Target: Spermidine/putrescine-binding protein from *Pigmentiphaga litoralis* (possibly one domain of it): MSYTVTLQDFPDIPANVREQAERRYAKTLERAMGGVDEIGPALKAWMTAEDSSEGDLSDHEKALAVRWQKAAARAQQEGFNGLGEAQEAYFEVRLARH

Starting design, an antibody Fv, with residues numbered sequentially along each chain: VH: QVQLQESGPGLVKPSETLSLTCTVSGGSISGIKYYWGWIRQPPGKGLEWIGSITYFELTNYNPSLKSRVTISVDTSKNQFSLKMNSMTAADTAVYYCARENLRLFGDSLSDLSFYFDYWGQGTLVTVSS VL: QSALTQPPSVSGAPGQRVAISCTGSSAKYRRRRIIHWYQQLPRTAPKLLIYGNDKRASGVPDRFSGSQSGTSASLVITGLQPEDEADYFCQSDPNIASPSVFGTGTKVTVL

Structure prediction before any mutation:
């Protein structure tokens, strides 16, 4: 499962600064998730919980959804380090379609 | 149906700490998608979000208040709480607790947003010497 | 500095149409937002009115509608009723770790 990280709603940022922030977000997310293999399943579990279908999740999937939220919050903070007033901006994680 | 109720003192002296508790009934505080938030409104003025917490203790704070705010959760009591240090007259407000609901409003995660679907009735906190 | 600006007040006679704008800052960056709206009747807590730009909360009459275009959102009340006299707030919270931001608020007066 591959994924992309894109900084949204910050259009006047220089491209190299944006790319560095996206890489910091991705690296932090991967560390917090224990590698890339868990990112896809965790995001899927979190989206299931978001869709009010939490009861359809196994105990392992619930733990992944919780872990995703903690990892994403930490990655958001690390991606914004050094960006200044980026309060309305955010990082989008998109899974590759297979 | 979920109901939220604030409790705590209505009067706080300057420099002291505000402590409020929100009790959740008619539903569990332990939903994965839900954040539990505090919002305040000075008399005659607008709404200011203070911060939010999940049942697994992930917190998010208004940057302007972060240095003096702590939000906590007690899942065994189905409650979450607000502590705000160093209170001043400018902190006089009605304090609300509310549930944040997370939804995806389109096909992209850029269409993700939180909104407050249930609110407590509010409690007036006056800061006076 | 995130801000959602609303007109301080609007008014209309019963049966008329009023519109409330909610405008984000565009000074440093363009922002696409999902906007939610709350009604606050006098001396009561706010209540969810519109969510996801254009979806009515349960029990909200269809004379309330919302829309969004660019950095601006709008709440429209048609067939204005005396009970619609209230304060209305827009709000945005686009991300797990982002701040929740309320608009400056609009008082609707029914003449």
């Amino acid at each position: 499962m591959s994924y992309t990280v894109t900084l949204q709603d910050f259009p006047d940022i220089p491209a190299n600064v944006r790319e560095q922030a996206e890489r910091r977000y991705a690296k932090t997310l991967e560390r917090a998730m224990g590698g890339v293999d868990e990112i896809g399943p965790a995001l899927k579990a979190w989206m299931t919980a978001e869709d009010s279908s939490e009861g359809d999740l196994s105990d392992h999937e619930k733990a992944l959804a919780v872990r995703w939220q903690k990892a994403a919050a930490r990655a958001q903070q690390e991606g914004f380090n050094g960006l200044g007033e980026a309060q309305e901006a955010y990082f989008e994680v998109r899974l590759a379609r297979h | 149906q979920v109901q939220l109720q604030e409790s705590g003192p209505g009067l706080v002296k300057p420099s002291e700490t505000l402590s409020l508790t929100c009790t959740v009934s008619g539903g569990s505080i332990s939903g994965i998608k839900y954040y539990w938030g505090w919002i305040r409104q000075p008399p005659g003025k607008g709404l200011e979000w203070i911060g939010s917490i999940t049942y697994f203790e992930l917190t998010n704070y208004n940057p302007s208040l972060k240095s003096r705010v702590t939000i906590s959760v007690d899942t065994s009591k189905n409650q979450f709480s607000l502590k705000m240090n160093s209170m001043t007259a400018a902190d006089t407000a009605v304090y609300y607790c509310a549930r944040e609901n997370l939804r995806l409003f389109g096909d992209s995660l850029s269409d993700l947003s939180f909104y407050f679907d249930y609110w407590g009735q509010g409690t007036l906190v006056t800061v006076s010497s | 500095q995130s801000a959602l600006t609303q007109p301080p007040s609007v008014s209309g006679a019963p049966g008329q149409r009023v519109a409330i704008s909610c405008t984000g800052s565009s000074a440093k960056y363009r922002r696409r937002r999902i906007i939610h709206w709350y009604q606050q009747l006098p001396r009561t807590a706010p209540k969810l009115l519109i969510y996801g730009n254009d979806k009515r909360a349960s029990g909200v009459p269809d004379r309330f509608s919302g829309s969004q275009s660019g950095t601006s959102a709008s709440l429209v009340i048609t067939g204005l009723q005396p009970e619609d006299e209230a304060d209305y707030f827009c709000q945005s919270d686009p991300n797990i770790a982002s701040p929740s931001v309320f608009g400056t608020g609009t008082k609707v007066t029914v003449l």

All structures and binding outcomes described here are computed predictions; none has been measured.

## Design 1: heavy-chain Tyr55Asn

This design changes one residue in CDR-H2. In the starting design, which is the first working design, heavy-chain Tyr55 only grazes the target's Val66. Asparagine is smaller and polar, and it lacks the aromatic ring.

Predicted binding is greatly reduced, and the working design stays as it was. The model no longer settles on a binding arrangement, so no new contacts can be read for Asn55. So light a contact with Val66 does not explain so large a loss.

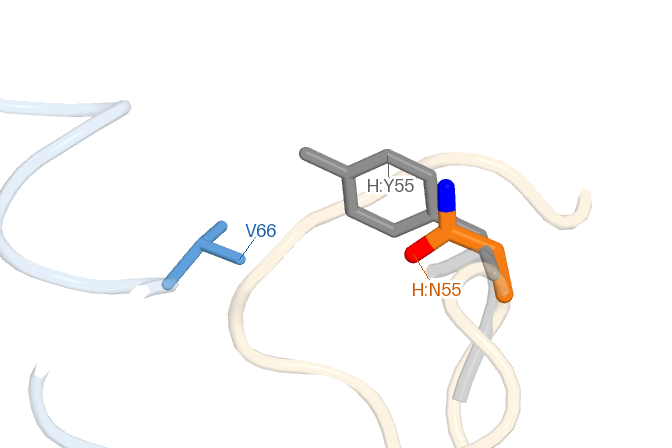
Heavy-chain Tyr55Asn near the target's Val66, with the old side chain in gray, the new one in orange and the target in blue. Throughout, dashed lines are the polar contacts of just the one model drawn; a bond that most other predictions lack is treated as absent in the text.

## Design 2: heavy-chain Arg103Thr + light-chain Arg33Phe + light-chain Ser98Gly

Three loops change together. In the working design, heavy-chain Arg103 in CDR-H3 lies loosely against the target's Glu50, and light-chain Arg33 in CDR-L1 makes a similarly light contact with Glu88. Light-chain Ser98 in CDR-L3 has no lasting contact with the target.

The combination ranks far lower by the model, and none of it is carried forward. No reliable interface is predicted, so the fate of each position is unknown. Two of the substitutions remove a positive charge near an acidic target residue, which may contribute, but the three effects cannot be separated.

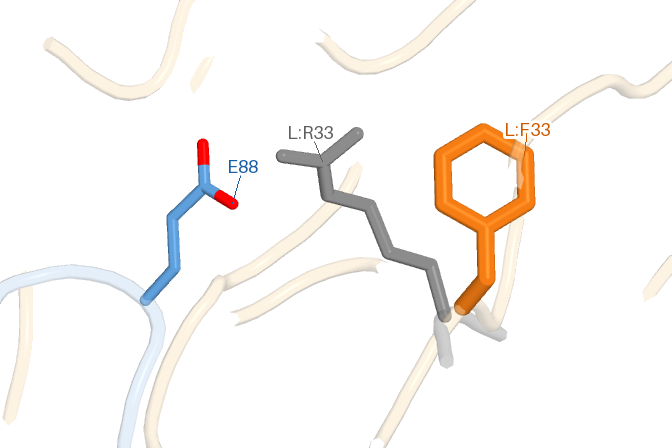
Light-chain Arg33Phe laid onto the earlier design's pose, with the target's Glu88.

## Design 3: light-chain Arg30Leu

Light-chain Arg30 sits in CDR-L1, where it comes only lightly against the target's Asp9. Leucine keeps some bulk but gives up the positive charge.

Predicted binding is essentially unchanged, and the working design keeps Arg30. Leu30 has no lasting contact of its own. Elsewhere, heavy-chain Ile32 adds packing on Val66 but loses its backbone hydrogen bond to Gln69. The arginine's hold on Asp9 was slight to begin with, which probably explains why losing the charge costs little.

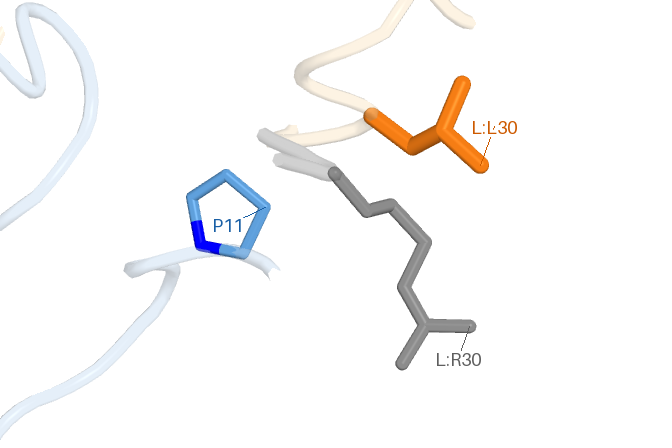
Light-chain Arg30Leu, with the target's Pro11.

## Design 4: heavy-chain Leu58Trp + light-chain Tyr29Arg + light-chain Ile96Tyr

All three residues replaced here touch the target. Heavy-chain Leu58 in CDR-H2 packs against Gln69, Lys70 and Ala73. Light-chain Tyr29 in CDR-L1 rests on Pro11 and Glu88, and light-chain Ile96 in CDR-L3 packs on Trp46 and Gln69.

The model rates this design far less likely to bind, and the working design is unchanged. The predicted interface is lost, leaving no trustworthy contacts for the new residues. Larger side chains at heavy-chain 58 and light-chain 96 may not fit surfaces already in close contact, but the result does not show which substitution does the damage.

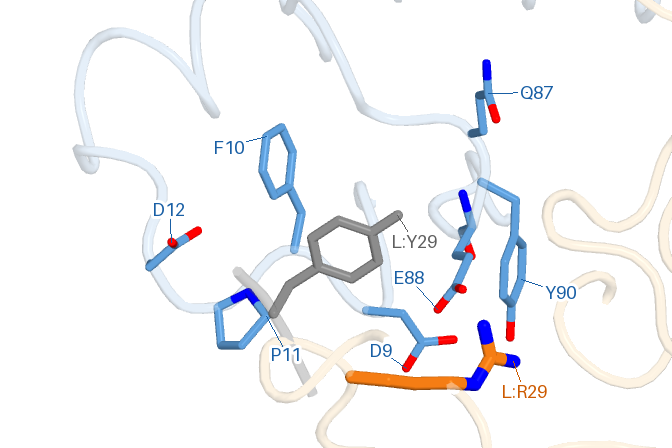
Light-chain Tyr29Arg laid onto the earlier design's pose, with the target's Asp9, Phe10, Pro11, Asp12, Gln87, Glu88 and Tyr90.

## Design 5: heavy-chain Leu109Phe

Heavy-chain Leu109 lies in CDR-H3 and packs on the target's Leu43 and Val93. Phenylalanine stays hydrophobic while adding size and an aromatic ring.

The modelled interface improves, and Phe109 enters the working design. It now packs on Tyr90, Glu92 and Val93, and its backbone forms a hydrogen bond to Glu92. Heavy-chain Ile32 also picks up packing on Val66. The likely reason is that the larger ring covers more of the strand surface than leucine did.

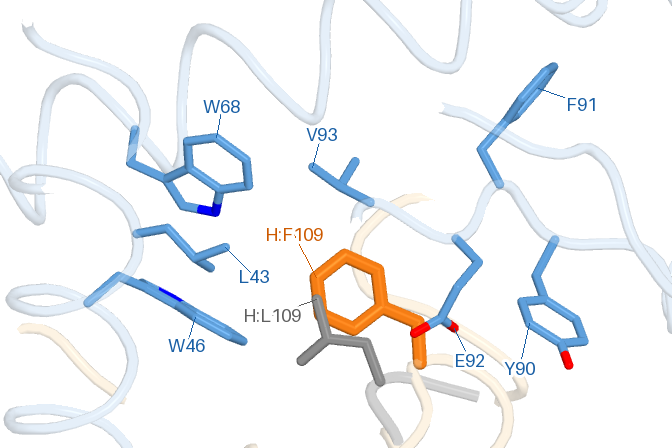
Heavy-chain Leu109Phe, with the target's Leu43, Trp46, Trp68, Tyr90, Phe91, Glu92 and Val93.

## Design 6: heavy-chain Tyr35Phe

Heavy-chain Tyr35, in CDR-H1, hydrogen-bonds to the target's Gln69. This substitution keeps the aromatic ring and removes only the hydroxyl group.

It is predicted to diminish binding severely, so Tyr35 remains in the working design. Phe35 retains just a faint contact with Gln69. With so little else altered, the lost hydrogen bond is the most probable cause.

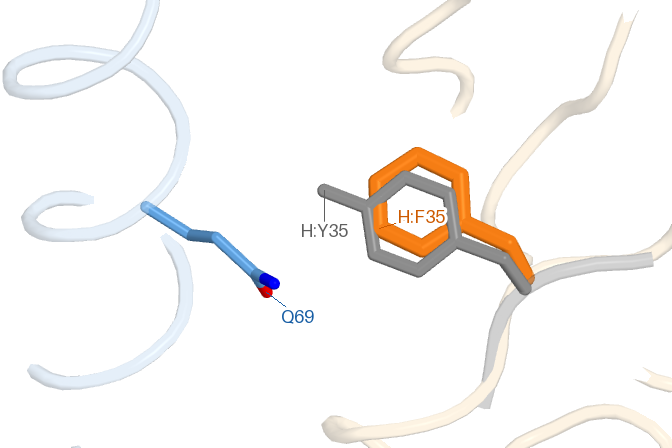
Heavy-chain Tyr35Phe, with the target's Gln69.

## Design 7: heavy-chain Ile32Trp

Heavy-chain Ile32 is one of the most connected residues in CDR-H1. Its side chain packs among Ala49, Glu54, Lys62, Ala65 and Val66, and its backbone hydrogen-bonds to Glu54. Tryptophan is also hydrophobic, but much larger.

Predicted binding drops sharply, and Ile32 stays. No dependable pose emerges for the tryptophan version. Its size is the likeliest problem, since isoleucine already touches target residues on several sides.

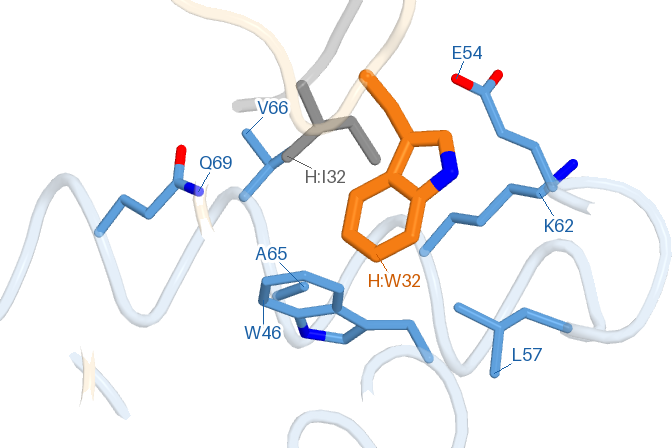
Heavy-chain Ile32Trp, with the target's Trp46, Glu54, Leu57, Lys62, Ala65, Val66 and Gln69.

## Design 8: heavy-chain Gly31Arg

Next to Ile32, heavy-chain Gly31 has no side chain and merely brushes the target's Glu54. Arginine brings length and a positive charge.

The design ranks higher by the model, and Arg31 is carried forward. The new side chain forms salt bridges with Asp51 and Glu54, plus a hydrogen bond to the backbone of Asp51. Nearby, heavy-chain Lys33 gives up a hydrogen bond to Ser52 but gains a salt bridge with Glu50 and contacts with Trp46. A positive charge facing acidic residues is a plausible source of the gain.

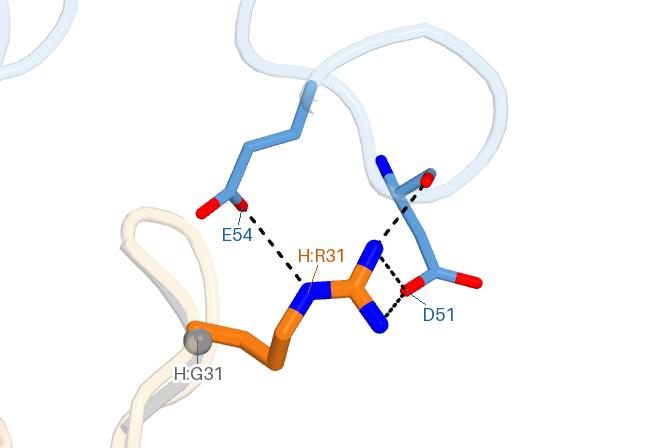
Heavy-chain Gly31Arg, with the target's Asp51 and Glu54.

## Design 9: light-chain Pro94Lys

Light-chain Pro94, in CDR-L3, packs on the target's Glu88. Lysine replaces a compact, rigid residue with a long, positively charged one.

Binding is predicted to stay about level, and the working design retains Pro94. Lys94 packs on Gln87 as well as Glu88, while neighboring light-chain Asn95 loses its hydrogen bond to the backbone of Ala89. The gain and the loss may roughly cancel.

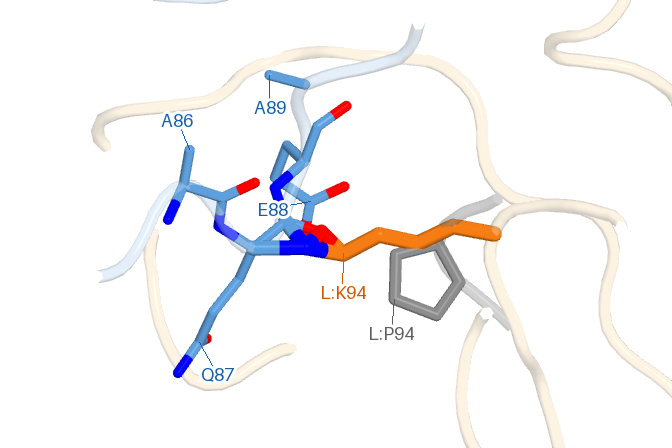
Light-chain Pro94Lys, with the target's Ala86, Gln87, Glu88 and Ala89.

## Design 10: heavy-chain Phe116Leu + light-chain Tyr29Phe + light-chain Pro94Lys

The lysine from the previous design returns with two other substitutions. Heavy-chain Phe116, in CDR-H3, has no lasting contact with the target. Light-chain Tyr29 and Pro94 both pack on Glu88.

Together, the three are predicted to boost binding, and all are carried forward. Leu116 still has no lasting contact, Phe29 touches Glu88 only lightly, and Lys94 packs on Glu88. Light-chain Ile96 gains packing on Trp46, while Asn95 again loses its hydrogen bond to the backbone of Ala89. Lysine made no clear difference by itself, so the gain seems to need one or both of the other changes, but the contacts do not show which.

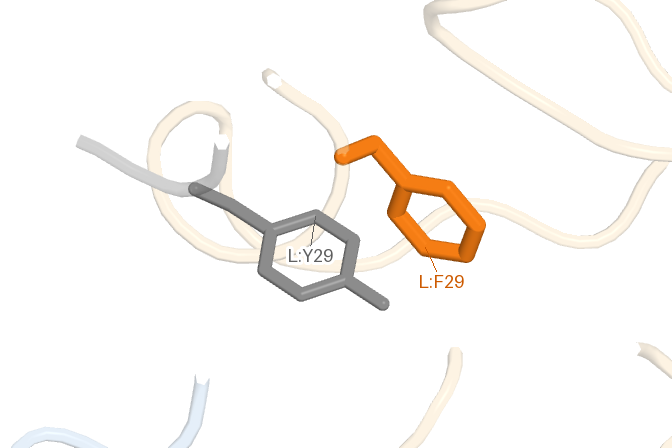
Light-chain Tyr29Phe, with the old binder laid onto the new pose and no target residue close enough to be drawn.

## Design 11: heavy-chain Tyr34Leu

Heavy-chain Tyr34, in CDR-H1, packs on the target's Asp51 and hydrogen-bonds to it. Leucine cannot make a side-chain hydrogen bond.

The model sees no real difference in binding, and Tyr34 stays in the working design. Leu34 still packs on Asp51. Heavy-chain Lys33 adds packing on Ala49 and Glu50, and the backbone of heavy-chain Leu104 gains a hydrogen bond to Glu50. These additions may offset the lost hydrogen bond.

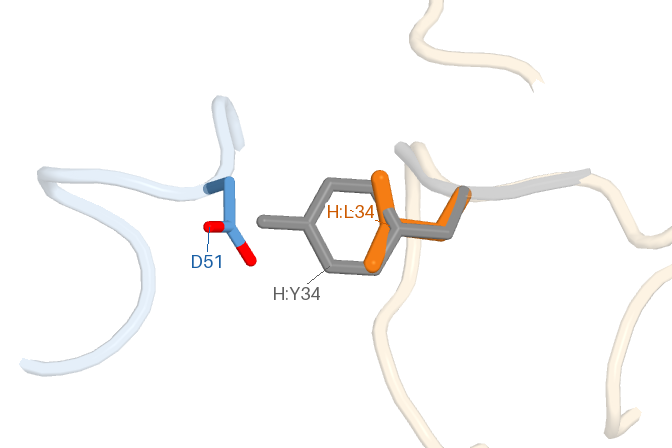
Heavy-chain Tyr34Leu, with the target's Asp51.

## Design 12: heavy-chain Leu112Phe

In CDR-H3, heavy-chain Leu112 packs on the target's Trp46. Phenylalanine offers a larger, aromatic surface at the same place.

Predicted binding is reduced, and Leu112 is kept. Phe112 does reach both Trp46 and Met47. However, heavy-chain Phe109 loses its packing on Tyr90 and its backbone hydrogen bond to Glu92, and heavy-chain Ser108 loses a hydrogen bond to Tyr90. The extra bulk probably disturbs the rest of the loop, at a cost greater than the added contact repays.

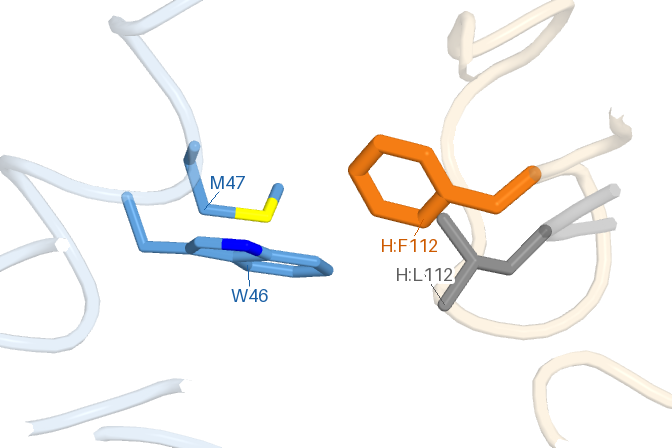
Heavy-chain Leu112Phe, with the target's Trp46 and Met47.

## Design 13: heavy-chain Arg31Gly

This design restores the original glycine while leaving the rest of the working design alone. Heavy-chain Arg31 currently forms salt bridges with Asp51 and Glu54, hydrogen-bonds to the backbone of Asp51 and packs on Glu54.

The modelled interface deteriorates, so Arg31 remains. Gly31 keeps only a faint contact with Glu54. Losing the charged contacts is the likely cause, consistent with the gain when arginine was introduced.

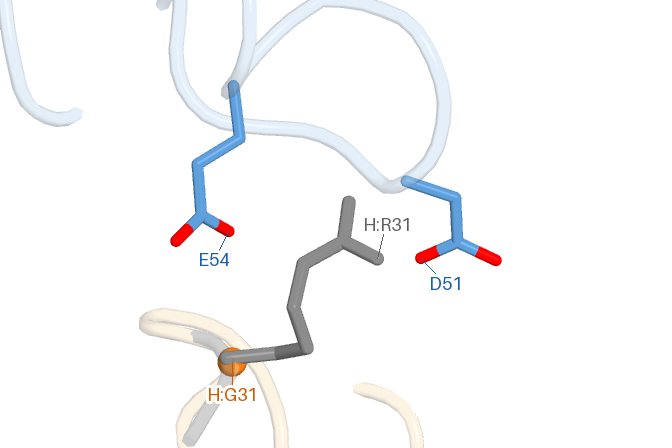
Heavy-chain Arg31Gly, with the target's Asp51 and Glu54.

## Design 14: heavy-chain Tyr35Asn

Heavy-chain Tyr35 still hydrogen-bonds to the target's Gln69. Unlike phenylalanine, asparagine is polar, but it is shorter than tyrosine and has no ring.

This version is less likely to bind, by the model, and Tyr35 is retained. Asn35 comes only lightly against Gln69 and makes no hydrogen bond, though heavy-chain Lys33 gains packing on Ala49. Polarity alone seems insufficient here, probably because the shorter side chain cannot replace tyrosine's contact.

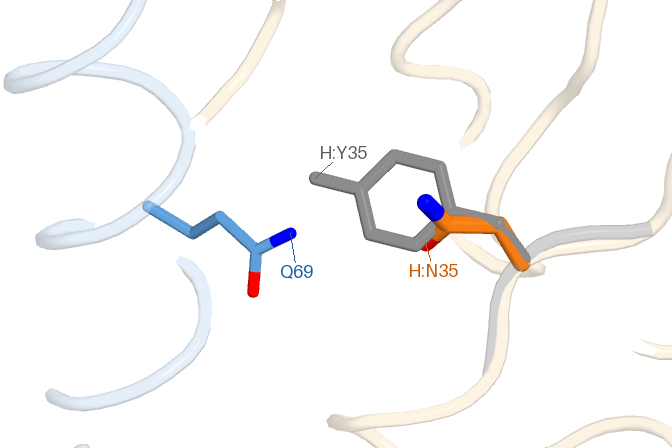
Heavy-chain Tyr35Asn, with the target's Gln69.

## Design 15: heavy-chain Ser110Gly + heavy-chain Leu112Phe + light-chain Asp93Ala

Phenylalanine at heavy-chain 112 appears again, now with two companions. Heavy-chain Ser110 packs on the target's Tyr90, Leu112 packs on Trp46, and light-chain Asp93 has no lasting contact.

Predicted binding is much the same as before, and none of the three is carried forward. Gly110 only skims Tyr90 and Glu92, Phe112 packs on Trp46 and Met47, and Ala93 remains without a lasting contact. Heavy-chain Phe109 gains packing on Leu43 and Lys33 a hydrogen bond to the backbone of Ala49, while Ser108 loses its hydrogen bond to Glu92. Since Leu112Phe alone lowers the prediction, its companions may compensate, but their separate effects are unresolved.

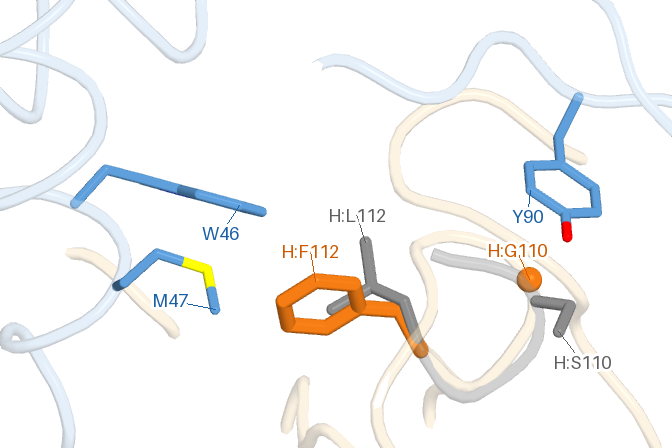
Heavy-chain Leu112Phe and Ser110Gly, with the target's Trp46, Met47 and Tyr90.

## The best design

The best design overall is the one reached at Design 10. It carries heavy-chain Gly31Arg + Leu109Phe + Phe116Leu and light-chain Tyr29Phe + Pro94Lys, and its predicted binding is far better than that of the starting design.

Best design: VH: QVQLQESGPGLVKPSETLSLTCTVSGGSISRIKYYWGWIRQPPGKGLEWIGSITYFELTNYNPSLKSRVTISVDTSKNQFSLKMNSMTAADTAVYYCARENLRLFGDSFSDLSFYLDYWGQGTLVTVSS VL: QSALTQPPSVSGAPGQRVAISCTGSSAKFRRRRIIHWYQQLPRTAPKLLIYGNDKRASGVPDRFSGSQSGTSASLVITGLQPEDEADYFCQSDKNIASPSVFGTGTKVTVL

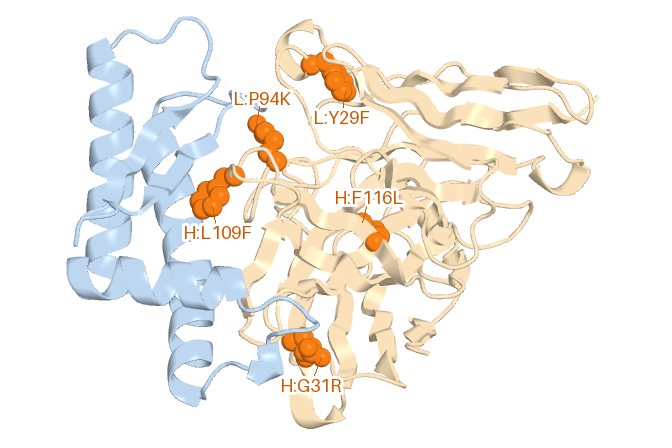
The whole final complex, with the target in pale blue, the binder in pale orange and the side chains that differ from the start as orange spheres.

## What this target wants from a binder

The predictions favor a heavy-chain-led interface. At position 31 of CDR-H1, they favor a long, positively charged side chain facing Asp51 and Glu54: arginine helps when introduced, and removing it hurts. Position 32 suits a medium-sized hydrophobic residue such as isoleucine, and tryptophan should be avoided. Position 35 calls for tyrosine and its hydrogen bond to Gln69, as neither phenylalanine nor asparagine substitutes for it. Position 34 is more forgiving, with tyrosine and leucine predicted to perform alike.

In CDR-H3, phenylalanine is favored over leucine at 109, against Tyr90, Glu92 and Val93. The same exchange at 112 is unfavorable alone, so leucine is the safer choice beside Trp46. In CDR-H2, Tyr55 is best kept, although its contacts do not explain why.

The light chain gives less certain lessons. Lysine at 94 is tolerated beside Glu88, but the improvement seen with Phe29 and heavy-chain Leu116 belongs to the group. Arg30 appears dispensable. Arg33 forms a salt bridge with Glu88 in the best design, which makes it sensible to keep, though its removal was tested only alongside other changes. The same doubt covers larger residues at light-chain 96 and heavy-chain 58. The broad pattern is positive charge toward the acidic residues, fitted hydrophobic packing around Trp46 and the strands, and caution about adding bulk where the contact is already close.